A tryptophan at the start of a helix marked the site on this target, a C-type lectin domain-containing protein from Oreochromis. The binder was a nanobody, numbered here sequentially along its chain. All structures were predicted, and the effect of each edit was computed from the modelled interface rather than measured.

Target sequence: HDMKPKKQCPNGWTEYSNLCFIYVFHAMSWAQAQRNCDFMKANLASVHTFEEYKFVQHLIFNSTHASQQTWLGGSDAQENGYWFWIDGTQFRYTNWYWCPGQPNNDYFTSERCLQINSSGKCWDNKSCTNLLPSVCVKNIESFLGHSKA

Starting nanobody: QVQLVESGGGLVQAGGSLRLSCAASRRTSDLDFMAWFRQAPGKEREFVAKISWLSGTTTYGDSVKGRFTISRDNAEYLVYLQMDSLKPEDTAVYYCAAFYFYYSGGLLDFKFYWGQGTQVTVSS

The nanobody's CDR3 lay against target Trp30 and nearby loops, while CDR2 met the same helix at target Asp38. Each step edited the parent sequence, the best design up to that point.

## Step 1: CDR2 and CDR3

Leu54Ile + Thr57Arg + Phe99Leu was predicted to weaken binding. In the parent, Leu54 rested on target Phe39, Thr57 grazed target Lys41, and Phe99 lay against target Trp30. The variant could not be placed reliably. Charge repulsion from Lys41 or lost aromatic packing may have contributed, but no edit was isolated.

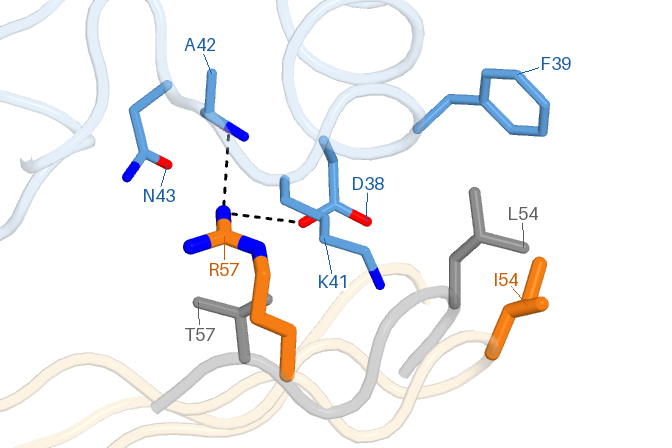
Thr57Arg and Leu54Ile near target Asp38, Phe39 and Lys41, with old side chains gray, new ones orange and target residues blue. Dashes in these pictures mark polar contacts in a single prediction; the text goes by what most predictions agree on, which may be fewer bonds.

## Step 2: Position 110

Phe110Val was expected to weaken binding. This CDR3 ring had filled a hollow lined by target Trp30, Ala31, Ala77, Cys113 and Cys128. Valine, though hydrophobic, was probably too short to span it, and the modelled complex became uncertain.

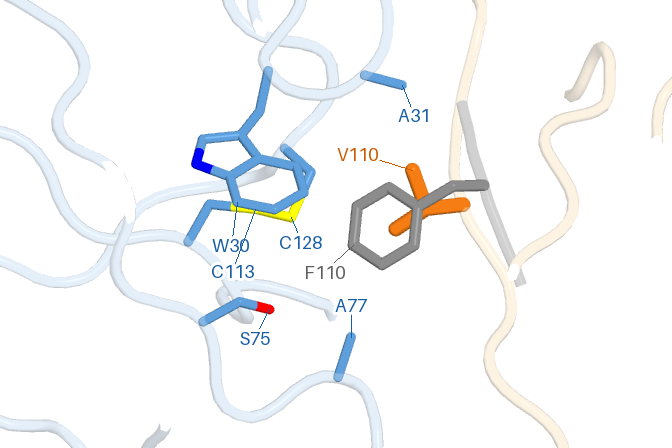
Phe110Val among target Trp30, Ala31, Ala77, Cys113 and Cys128.

## Step 3: Positions 55, 99 and 112

For Ser55Trp + Phe99Ile + Phe112Lys, the prediction was weaker binding. The edits removed a hydroxyl bonded to target Asp38, the ring on target Trp30, and another ring against target Ala77, Gln78 and Phe84. Any of these losses could explain why no dependable arrangement emerged.

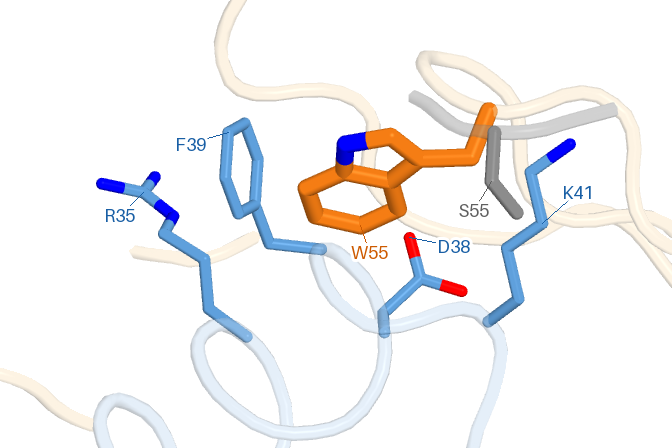
Ser55Trp overlaid on the parent's pose near target Arg35, Asp38 and Phe39.

## Step 4: Position 59

Thr59Asp was predicted to weaken binding. Thr59, in CDR2, had rested against target Asp87. The variant's placement was uncertain, but putting one carboxylate beside another suggested repulsion.

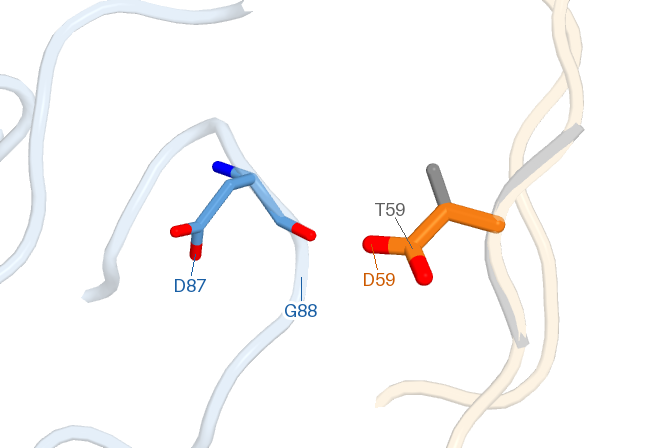
Thr59Asp overlaid on the parent's pose beside target Asp87 and Gly88.

## Step 5: Position 107

Leu107Gly weakened predicted binding and left the complex poorly defined. Leucine had leaned on target Thr129. Glycine offered no side chain for that contact and may also have loosened CDR3.

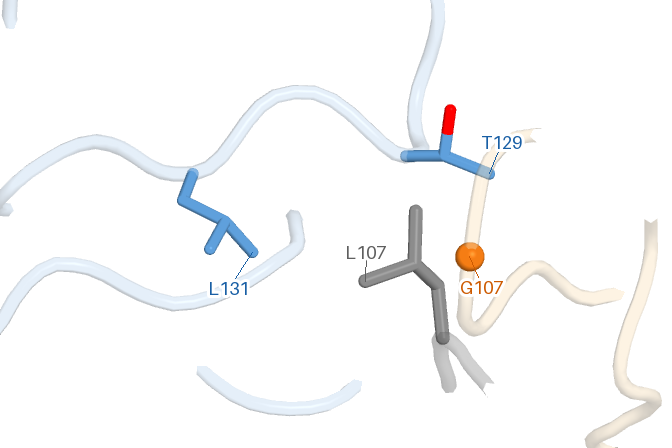
Leu107Gly beside target Thr129 and Leu131.

## Step 6: Position 50

Weaker binding was also predicted for Lys50Ser. The long CDR2 lysine had hydrogen-bonded to target Asn43. Serine probably could not reach that far, although no trustworthy structure emerged to confirm this.

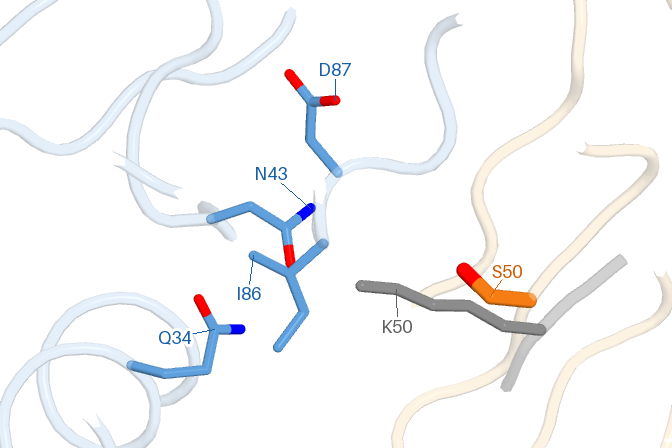
Lys50Ser near target Asn43, Ile86 and Asp87.

## Step 7: Position 107

Leu107Val was predicted to strengthen binding and became the parent. Valine kept the contact with target Thr129, while Leu54 slipped from target Phe39 and Phe112 from target Ala77. These contacts did not explain the gain; the compact, beta-branched side chain may have steadied the loop.

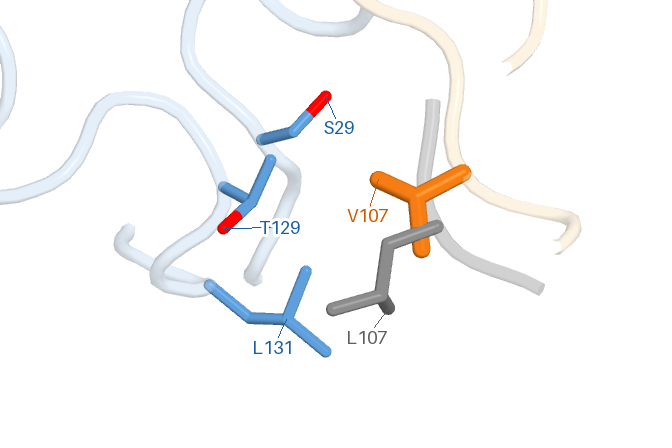
Leu107Val near target Ser29, Thr129 and Leu131.

## Step 8: Position 101

Phe101Glu was predicted to weaken binding greatly. The CDR3 ring had covered target Ala31 and Arg35. Glutamate could in principle pair with that arginine, but no reliable complex formed, suggesting that in this parent the charge did not make up for lost packing.

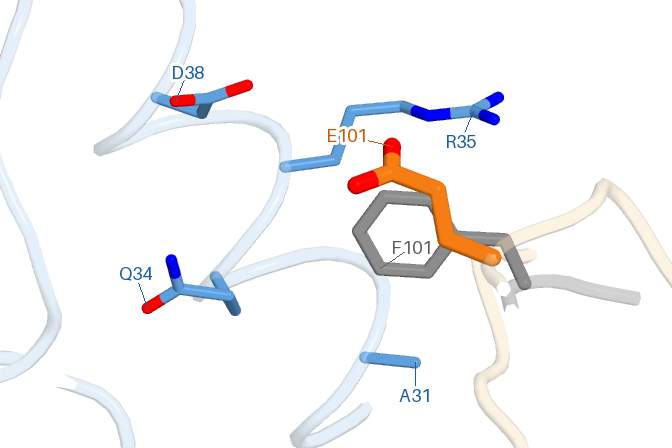
Phe101Glu overlaid on the parent's pose near target Ala31, Arg35 and Asp38.

## Step 9: CDR1 and CDR3

Phe33Glu + Phe110Arg + Phe112Tyr sharply weakened predicted binding. The parent's rings had touched target Ile86, the Trp30 hollow, and Gln78 with Phe84, respectively. The variant had no dependable placement. Charges on formerly nonpolar contacts were a plausible cause, though the edits could not be separated.

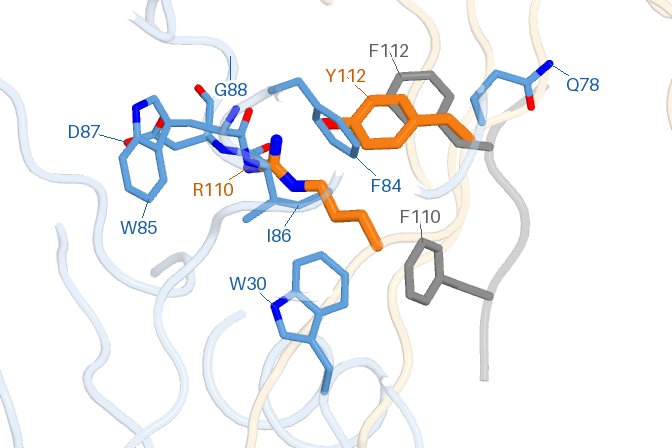
Phe110Arg and Phe112Tyr overlaid on the parent's pose near target Trp30, Gln78 and Phe84.

## Step 10: Positions 32, 56 and 101

Asp32Tyr + Gly56Asn + Phe101Glu was predicted to strengthen binding, and all three edits were carried forward. In CDR1, Asp32 had sat near the like-charged target Asp38; tyrosine instead packed against and hydrogen-bonded to both Asp38 and target Gln34. Glu101 formed a salt bridge with target Arg35, and Leu54 settled against target Arg35 and Phe39. Position 56 made no lasting contact before or after.

Given step 8, the effect of Glu101 evidently depended on its companions. Removing Asp32 may have made room for another negative charge near Asp38, but neither companion was tested alone.

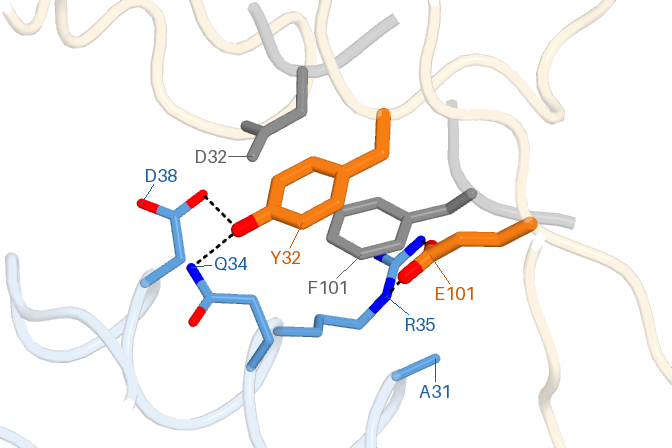
Asp32Tyr and Phe101Glu beside target Gln34, Arg35 and Asp38.

## Step 11: Position 107

The reversion Val107Leu was expected to weaken binding. Both side chains touched target Thr129, so the contacts again offered no explanation, but the preference for valine held in a second background.

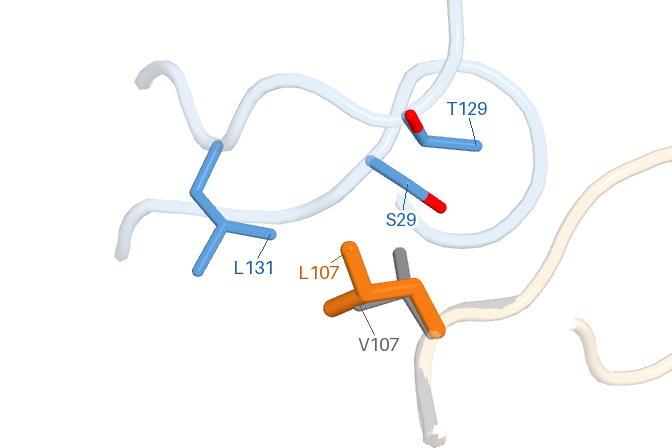
Val107Leu near target Ser29, Thr129 and Leu131.

## Step 12: Position 112

Phe112Trp strengthened predicted binding and was retained. In this parent, Phe112 no longer touched the target steadily. The larger indole reached target Ala77, Gln78 and Phe84, apparently filling a gap. Elsewhere, Tyr32 gained contact with target Arg35 and framework Glu44 with target Tyr82. Lys50 exchanged a hydrogen bond to the backbone of target Ile86 for packing against that residue, and Leu54 left target Phe39.

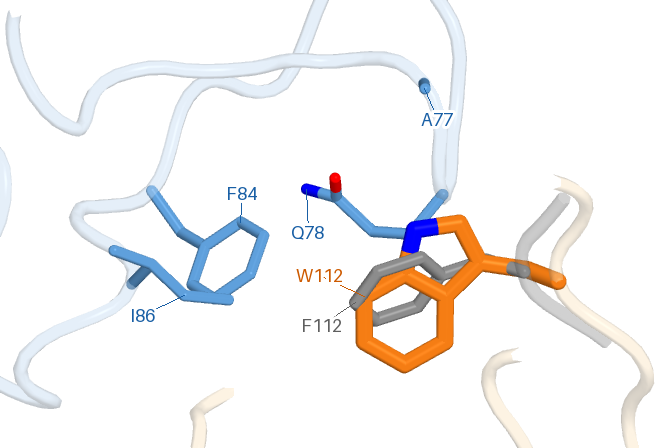
Phe112Trp beside target Ala77, Gln78 and Phe84.

## Step 13: Positions 99, 107 and 108

Much weaker binding was predicted for Phe99Leu + Val107Glu + Leu108Tyr. Phe99 had met target Trp30 and Val107 target Thr129, while Leu108 lay on target Ala31 and Gln32, its backbone bonded to target Ser29. Reshaping so much of CDR3 left the complex unresolved, with no single edit identifiable as the cause.

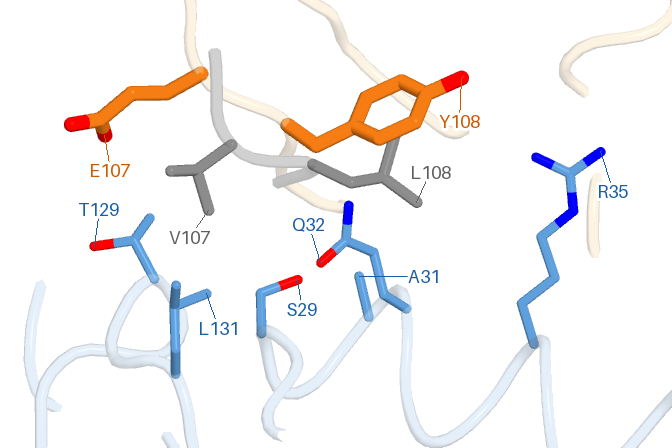
Leu108Tyr and Val107Glu near target Ser29, Gln32 and Thr129.

## Step 14: Position 55

Ser55Leu was predicted to weaken binding substantially. Serine had hydrogen-bonded to target Asp38 and, through a backbone bond, to target Lys41. Leucine only pressed against target Asp38 and Phe39. Thr57 picked up a bond to Asp38, but Tyr32 lost target Gln34 and Leu54 lost target Arg35. A bulky nonpolar group seemed to disrupt this polar network.

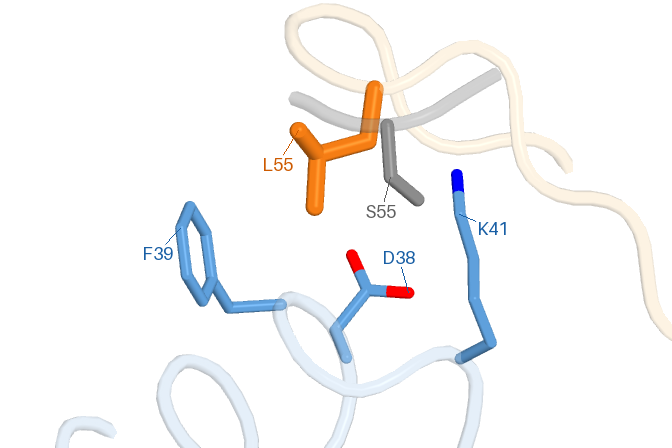
Ser55Leu beside target Asp38, Phe39 and Lys41.

## Step 15: Position 110

With Phe110Tyr, binding was expected to weaken. The ring stayed in the hollow and gained a hydrogen bond to target Ser75, but lost target Ala77. Binder Asp109 formed a salt bridge with target Arg112, and Lys50 traded packing on target Ile86 for a bond to its backbone, while Glu44 left target Tyr82 and Thr59 left target Asp87. Accommodating the hydroxyl may have cost more packing than the new bonds repaid.

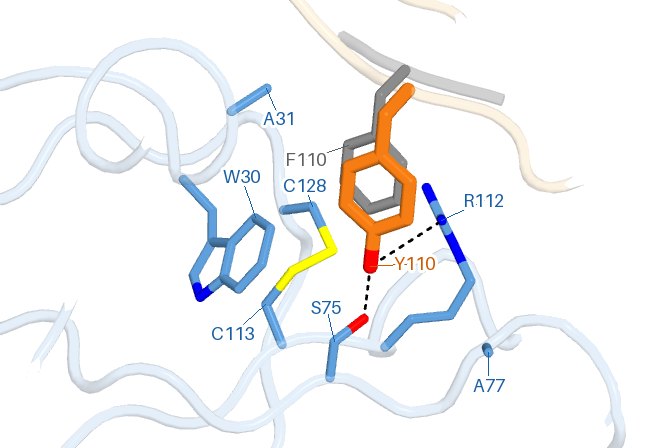
Phe110Tyr among target Trp30, Ser75, Ala77 and Cys128.

## Step 16: Positions 33, 57 and 108

Phe33Tyr + Thr57Ile + Leu108Thr greatly weakened predicted binding. Residue 33 turned from target Ile86 to hydrogen-bond with target Gln34, which Tyr32 released. Ile57 packed against target Lys41, which threonine had only brushed. Thr108 kept the backbone bond to target Ser29 and bonded to target Gln32, but gave up target Ala31. Trp112 also lost target Phe84. Together, the new contacts seemed a poor exchange for the old.

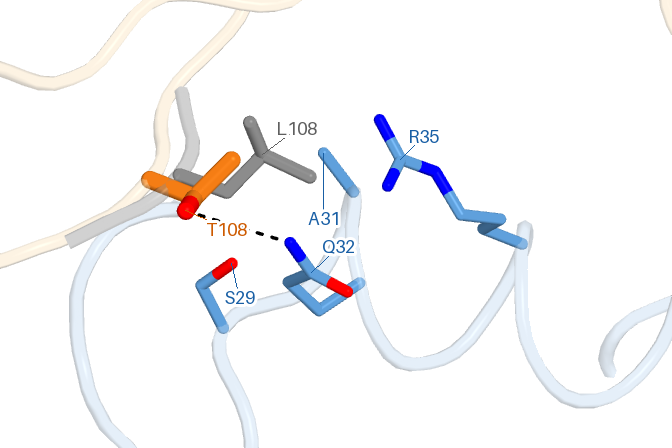
Leu108Thr near target Ser29, Ala31 and Gln32.

## Step 17: Position 55

Ser55Thr left predicted binding essentially unchanged, and serine was kept. Threonine preserved the hydrogen bond to target Asp38 and added packing against it and target Phe39, but lost the backbone bond to target Lys41. Set beside leucine, this suggested that a small hydroxyl-bearing side chain was what mattered.

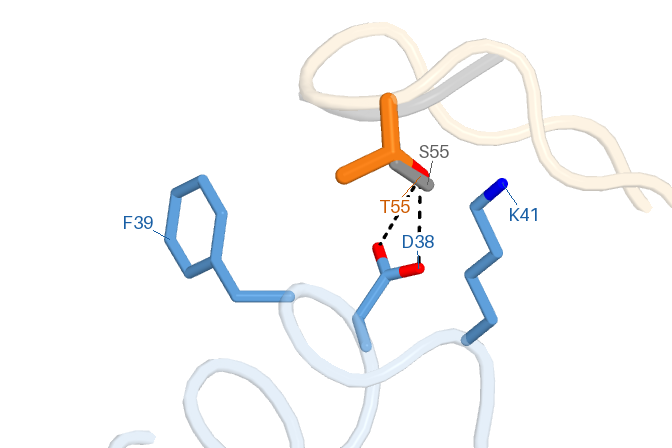
Ser55Thr beside target Asp38, Phe39 and Lys41.

## What the predictions favored

The best design, from step 12, carried Asp32Tyr + Gly56Asn + Phe101Glu + Leu107Val + Phe112Trp. Its interface was modelled with confidence, and it was predicted to bind far more strongly than the starting nanobody.

Final nanobody: QVQLVESGGGLVQAGGSLRLSCAASRRTSDLYFMAWFRQAPGKEREFVAKISWLSNTTTYGDSVKGRFTISRDNAEYLVYLQMDSLKPEDTAVYYCAAFYEYYSGGVLDFKWYWGQGTQVTVSS

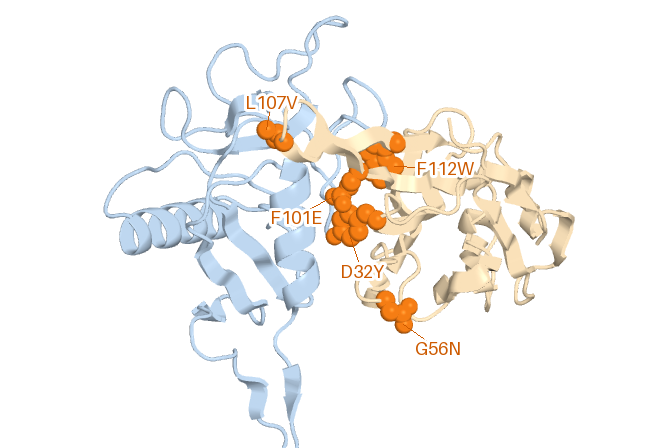
The final complex, with the target pale blue, the binder pale orange and side chains differing from the start as orange spheres.

The predictions favored aromatic packing from CDR3: phenylalanine at 110 in the hollow beside target Trp30, and tryptophan at 112 against target Ala77, Gln78 and Phe84. Valine suited position 107, against target Thr129. Phe33, Phe99 and Leu108 supplied further nonpolar contacts, although they were only ever replaced in combinations.

Along the target's helix, the predictions favored polar partners: serine or threonine at 55 for Asp38, Tyr32 for Gln34 and Asp38, and Glu101 for Arg35, the last only when accompanied by Tyr32 and Asn56. Position 50 preferred a long lysine reaching target Asn43. The edits to avoid were shrinking or hydroxylating the ring at 110, glycine at 107, a bulky nonpolar group at 55, and an acid at 59 beside target Asp87.